# Reading a nanobody interface on a NifU domain

A methionine on a short helix sat at the centre of the binding site on this target, a bacterial nitrogen-fixing NifU domain protein. The binder was a nanobody, numbered here sequentially along its chain, as is the target. All structures were computed, and so was every verdict on whether a change helped binding; nothing was measured.

Target: MREQVEKALDTVRPILQADGGYVELVNILPSGIVQVRMSGACKGCPMAQMTLKSSIERAVKKMVPGIKAVEAV

Starting nanobody: QVQLVESGGGLVQAGGSLRLSCAASGFTESRRMQGWYRQAPGKEREFVAAIDLIDGTTYYADSVKGRFTISRDNAKNTVYLQMNSLKPEDTAVYYCAVAVLRLRRGPRLDMYWGQGTQVTVSS

The predicted pose of the binder on its target:
Amino acid sequence: MREQVEKALDTVRPILQADGGYVELVNILPSGIVQVRMSGACKGCPMAQMTLKSSIERAVKKMVPGIKAVEAV
Amino acid sequence: QVQLVESGGGLVQAGGSLRLSCAASGFTESRRMQGWYRQAPGKEREFVAAIDLIDGTTYYADSVKGRFTISRDNAKNTVYLQMNSLKPEDTAVYYCAVAVLRLRRGPRLDMYWGQGTQVTVSS
């Protein structure tokens, strides 16, 4: 499961990197919640972070069965 | 040419209500998130509310939860902010904001801003 989630994150990493940002997989909870840390770009810009988080969540849920949500920590 | 047009601002007494509108046009890529920021004199621009235009998820700053409601009209490419139980501290210029994910060569996130509409809440 962790390897599948990393593969899903790779699909969105180019967008983050283009704006100087980064996403790190922190944990996958038994509940199906994936915790990520986003750093760099979009700090102090809540709407941009929300947009990226939503895009990440959609990609992970589509590619990895059993995932319920993605949370930023 | 991308345009964001805010309307609905004005002067209102404390406890009153206003509804802001933001009509979006000229976008060549799908808008992903649309919402509102505000800026009071002498303060930094702060997030107010946003709606995810794909799945309808809403987000609110703690200072406005329970009082403000964001909604959308997809047919008109317009997002609304219903502001109830207004307080003098809600006085600010309110800016419409849009986030677009560009997926072609050099993918990135772009932010677009409206010109702002004044909201003044008198005591």

That methionine, M47, was surrounded by binder residues M33, Y37, F47, A50, A97 and M111. Nearby, the binder's CDR3 lay over target I15, T51 and L52. Each design below carried several swaps in the nanobody and was compared with the working design, the best one up to that point.

## The hydrophobic patch and its edges

Our model suggested that R32S+A50Y+L109Y hindered recognition of the target. Binder R32 had hydrogen-bonded to target S55, A50 had touched target M47, and L109 had rested on target A48, T51 and L52. The variant could not be placed reliably. The tyrosines may have crowded these sites, though the lost arginine could also have mattered.

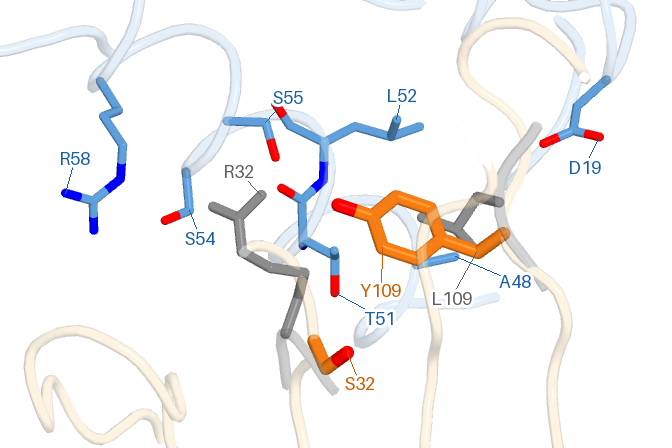
L109Y and R32S laid onto the earlier pose near target T51, L52 and S55, with old side chains gray, new ones orange and target residues blue. Only one of the repeated predictions is pictured each time, with dashes for its possible hydrogen bonds; the discussion ignores those that don't recur across predictions.

When I54W+M111Q was introduced, predicted binding held steady. In CDR2, tryptophan leaned on target R58 as isoleucine had. In CDR3, glutamine kept the methionine's contact with target C45 but left M47 and A48. Both positions appeared tolerant, and the starting sequence remained the working design.

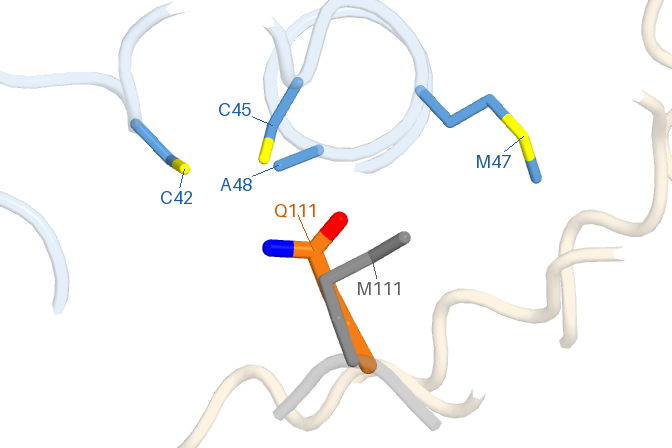
M111Q beside target C45, M47 and A48.

With G35S+L101M, the binder was expected to bind worse, and no dependable pose emerged. Binder G35 had grazed target M47, while L101 had covered target I15. Glycine has no side chain, so even serine might have taken space the target's methionine needed.

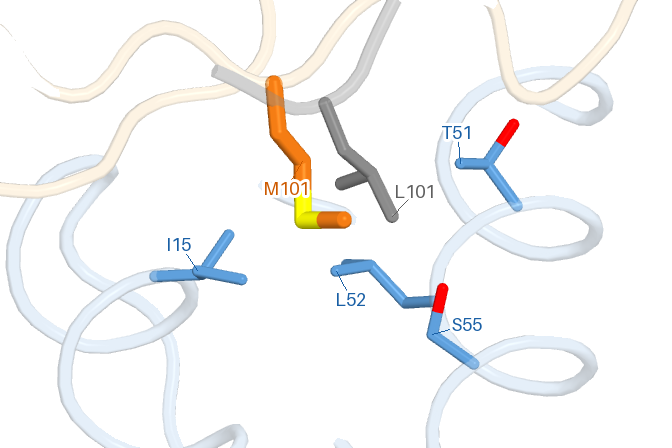
L101M near target I15, T51, L52 and S55.

The model suggested that A50L+P107A+L109I weakened recognition. These residues had met target M47, I15 and the A48/T51/L52 surface, respectively; their new contacts were uncertain. All three stayed nonpolar, which hinted that shape mattered here as well as hydrophobicity.

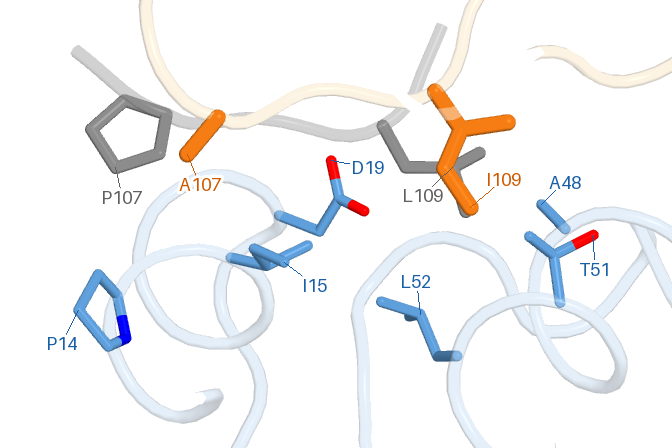
L109I and P107A near target I15, A48, T51 and L52.

When A50L+P107Y was introduced, computed binding declined, again without a trustworthy pose. Leucine added bulk beside target M47, and tyrosine replaced the proline that lay against target I15. Crowding or a loosened CDR3 could each have been responsible. None of these swaps was kept.

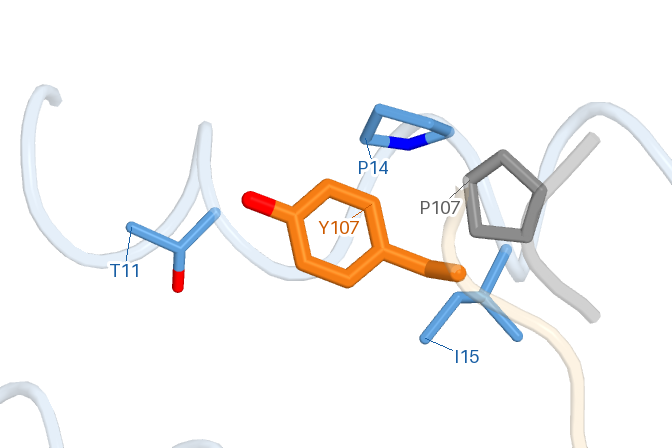
P107Y near target T11, P14 and I15.

## Around target T51

With A99P+R108S, the binder was predicted to bind about equally well, so the working design stayed. Proline kept the alanine's contact with target T51 and reached M47, while serine only brushed target I15, as arginine had. Other contacts faded, including the hydrogen bond from binder D52 to target S54, perhaps offsetting the gain.

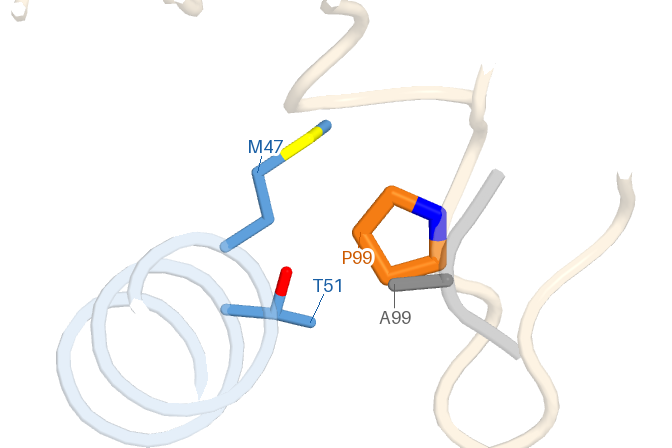
A99P beside target M47 and T51.

Our model suggested that R32A+G35I+L103F impaired recognition. Alanine could not supply the arginine's hydrogen bond to target S55, and isoleucine put a branched chain next to target M47. Binder L103 had made no lasting contact. With no convincing pose, the cause stayed open.

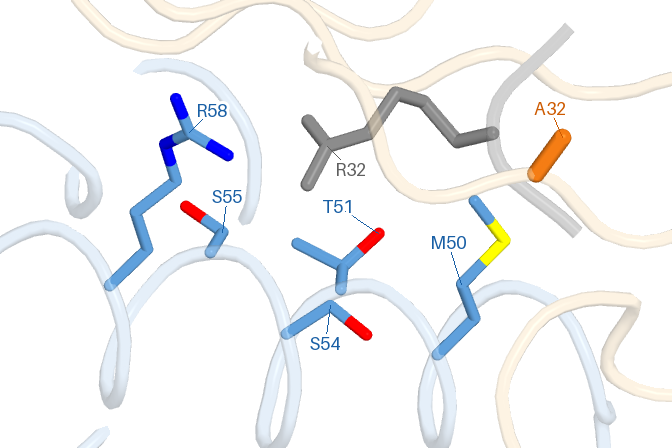
R32A near target T51, S55 and R58.

When D52N+A99N+L101I was introduced, predicted binding improved, and this became the working design. Binder N52 retained the hydrogen bond to target S54. N99 lay against target M47 and T51, hydrogen-bonding to T51 and the backbone of A48, while I101 kept target I15 and added T51. A small amide plausibly suited position 99 because it could meet polar atoms within a mostly oily surface, although the three swaps shared the credit.

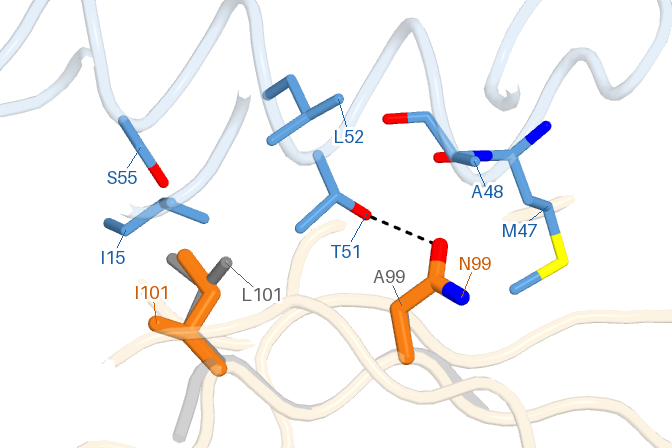
A99N and L101I among target I15, M47, A48 and T51.

With M33W+N52L+Y59M, the binder was expected to bind far worse, and the model found no settled arrangement. Binder M33 had spanned target M47, M50 and T51, and Y59 had covered M50. A rigid tryptophan may have fitted poorly where a flexible chain had lain, and leucine could not hydrogen-bond to target S54.

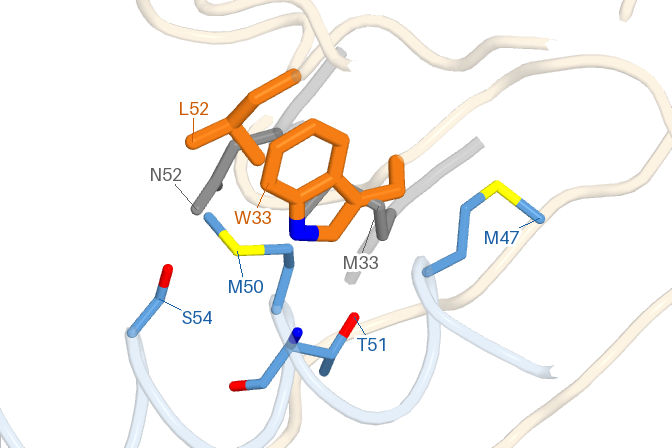
M33W and N52L near target M47, M50, T51 and S54.

## The charged rim and the CDR3 surface

The model suggested that R32D+N52D+M111R enhanced recognition, and all three swaps were carried forward. Binder R32 had sat near the like-charged target R58; aspartate removed that pairing while making little contact itself. R111 gave up target C45 and M47 for a salt bridge with D19, and binder D52 still bonded to target S54. Binder I101 also reached target S55, while P107 left I15. Better charge matching at both edges was a likely explanation.

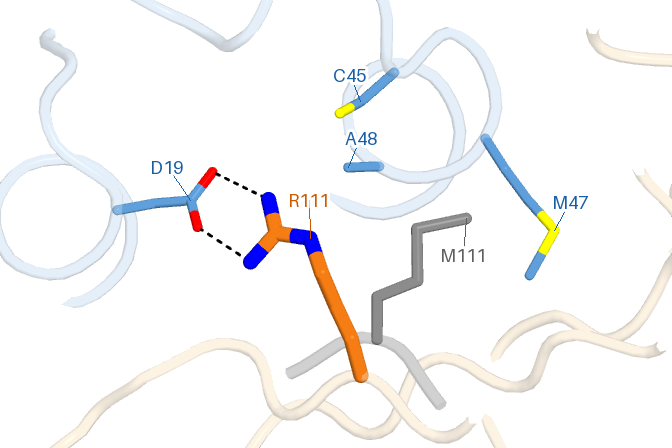
M111R with target D19, C45, M47 and A48.

When G35D+I101L+L109E was introduced, computed binding fell sharply, leaving no reliable pose. One acid now stood beside target M47, and another replaced the leucine on target A48, T51 and L52. Burying charge against such surfaces is usually costly. Position 101 also lost the isoleucine that had spanned target I15, T51 and S55.

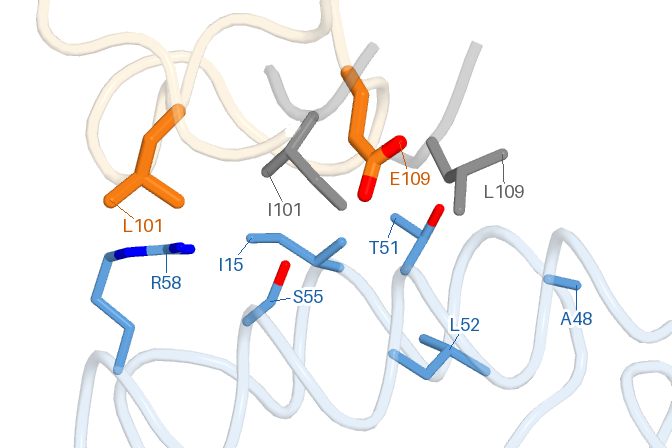
L109E and I101L near target I15, A48, T51 and L52.

With A97V+P107S+L109G, the binder was predicted to bind much worse and could not be positioned with confidence. Valine enlarged a residue touching target M47, serine replaced the proline now on target P14, and glycine removed the side chain covering target L52. Lost packing and a floppier CDR3 were both plausible.

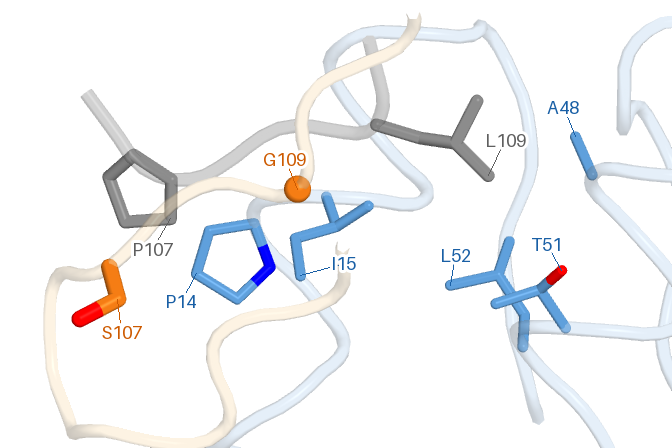
L109G and P107S near target P14, A48, T51 and L52.

Our model suggested that N99I+R111K hindered recognition. Isoleucine fitted against target M47, A48 and T51 but lacked the asparagine's hydrogen bonds. Lysine, though still positive, made no salt bridge to target D19 and merely grazed C45. Small packing gains elsewhere apparently did not repay the lost polar contacts, so N99 and R111 stayed.

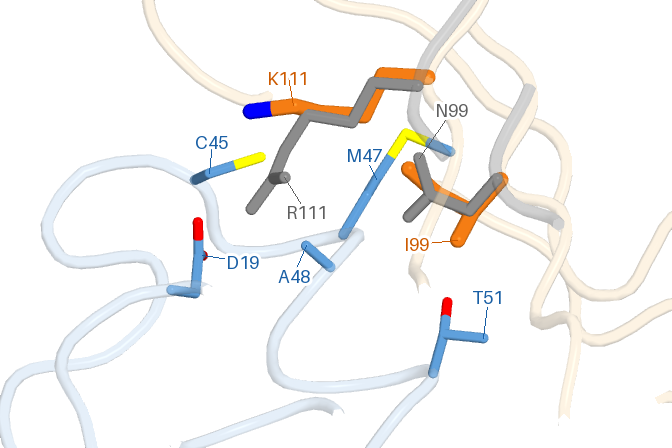
N99I and R111K near target D19, M47, A48 and T51.

When Y59R+I101L+L109Y was introduced, predicted binding declined steeply, and the pose became uncertain. Arginine replaced the ring on target M50 with a charged chain, and leucine again displaced the isoleucine by target I15. As before, tyrosine at 109 may not have matched the surface formed by target A48, T51 and L52.

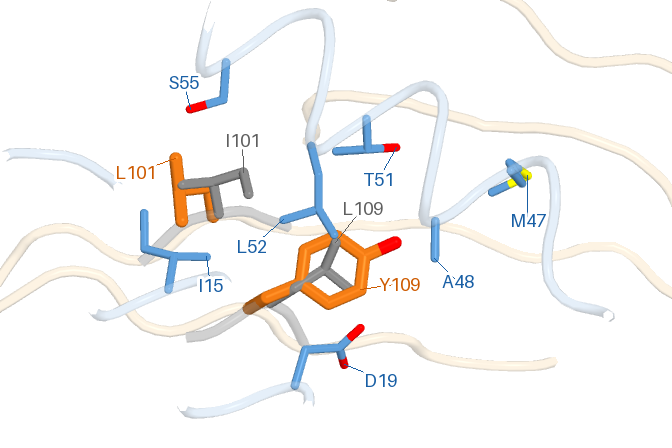
L109Y and I101L laid onto the earlier pose near target I15, A48, T51 and L52.

With D32R+Y59F+P107Y, the binder was expected to bind far worse, and its contacts could not be assigned. The swaps returned a positive charge near target R58, removed the hydroxyl from the ring on target M50, and replaced the proline on target P14. Every design lacking that proline had fared poorly, though always with other changes.

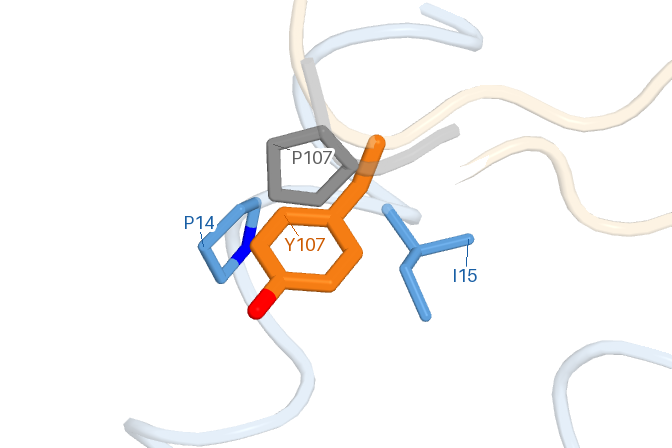
P107Y beside target P14 and I15.

## Between target I15 and S55

The model suggested that D32Y+I101V reduced recognition. Tyrosine did more than the aspartate had, lying along target T51, S55 and R58 and hydrogen-bonding to R58. The shorter valine, however, kept only target S55 and lost I15 and T51, while binder D55 came near the like-charged target E57. These costs may have outweighed the tyrosine's new contacts.

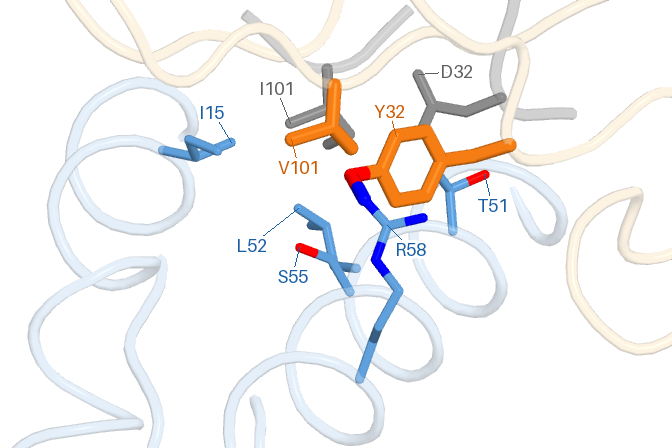
I101V and D32Y among target I15, T51, S55 and R58.

When N99F+R108W was introduced, computed binding dropped a long way, with no credible pose. Phenylalanine could not make the asparagine's hydrogen bonds to target A48 and T51, and was probably too large for that spot. Binder R108 had only skimmed target I15 and A18, so the tryptophan's part was unclear.

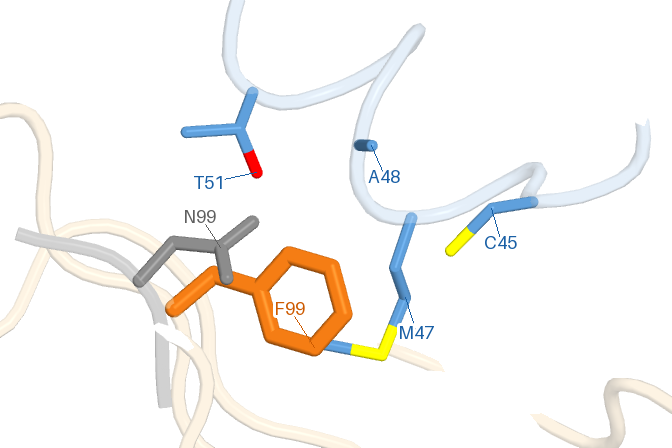
N99F near target M47, A48 and T51.

With D52N+L103Y, the binder was predicted to bind better, and this became the working design. Binder L103 had scarcely reached target I15; tyrosine settled against it and hydrogen-bonded to target S55. A ring with a hydroxyl seemed well suited to neighbouring oily and polar partners. Position 52 kept its bond to target S54, making the tyrosine the likelier contributor, though it was not tested alone.

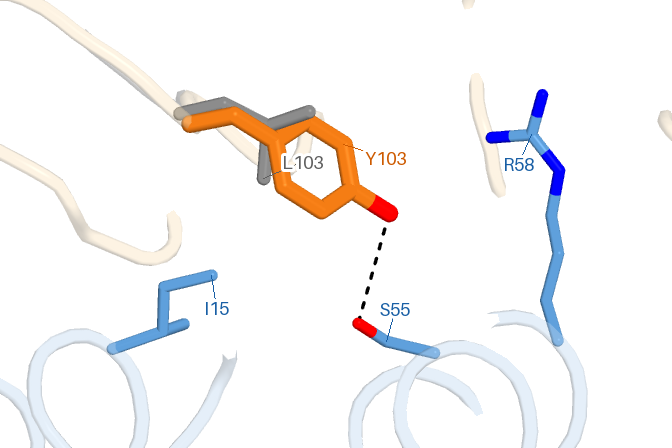
L103Y with target I15, S55 and R58.

Our model suggested that G35E+R102K+R108I greatly hindered recognition, and no firm pose was found. Both binder arginines had been marginal contacts of target I15, whereas glutamate brought bulk and charge next to target M47. That pointed toward position 35, where every replacement had accompanied a decline, without proving it.

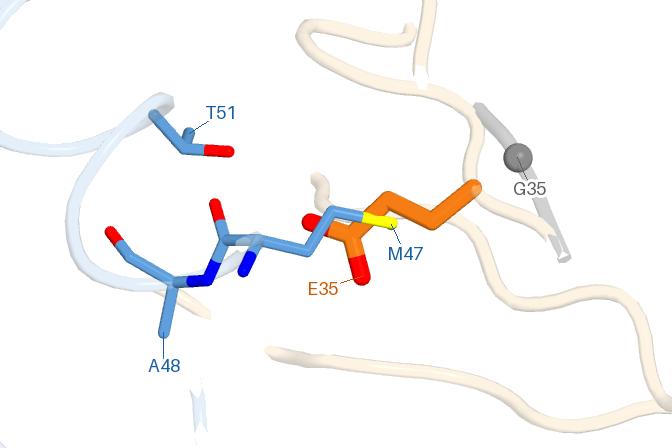
G35E laid onto the earlier pose near target M47, A48 and T51.

## The whole interface

The best design overall carried R32D+D52N+A99N+L101I+L103Y+M111R. It was predicted to bind far better than the starting nanobody, although its modelled interface was only moderately certain.

Best design: QVQLVESGGGLVQAGGSLRLSCAASGFTESRDMQGWYRQAPGKEREFVAAINLIDGTTYYADSVKGRFTISRDNAKNTVYLQMNSLKPEDTAVYYCAVNVIRYRRGPRLDRYWGQGTQVTVSS

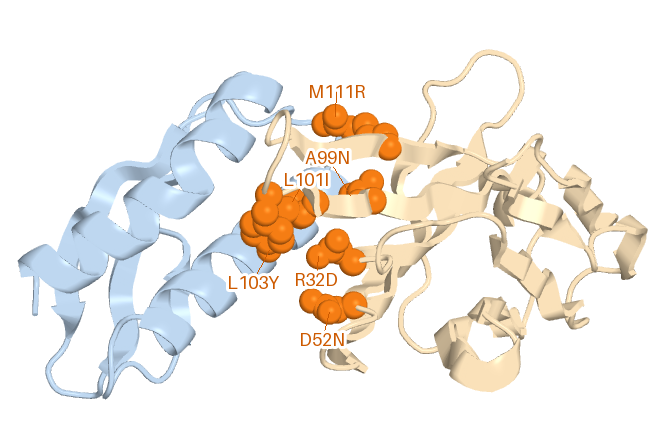
The final complex, with the target pale blue, the binder pale orange and side chains that differ from the start as orange spheres.

The predictions favored a nonpolar cradle for target M47 and its neighbours P46 and M50, built from binder M33, Y37, F47 and Y59, with small residues at G35, A50 and A97. Y37 also hydrogen-bonded to the backbone of target M47. In CDR3, they favored leucine at 109 over target A48, T51 and L52, isoleucine at 101 reaching target I15, and proline at 107 against target P14.

Around this core, the favored polar residues had specific partners: binder N99 with target T51, Y103 with target S55, R111 with target D19, and either asparagine or aspartate at 52 with target S54. Near target R58, the best design had an acid at 32 in place of arginine.

The predictions argued against adding bulk or charge beside target M47, replacing binder P107 or L109, shortening I101, and trading the hydrogen bonds of N99 for hydrophobic bulk. Because the swaps always came in groups, these preferences remained inferences from the pattern across designs.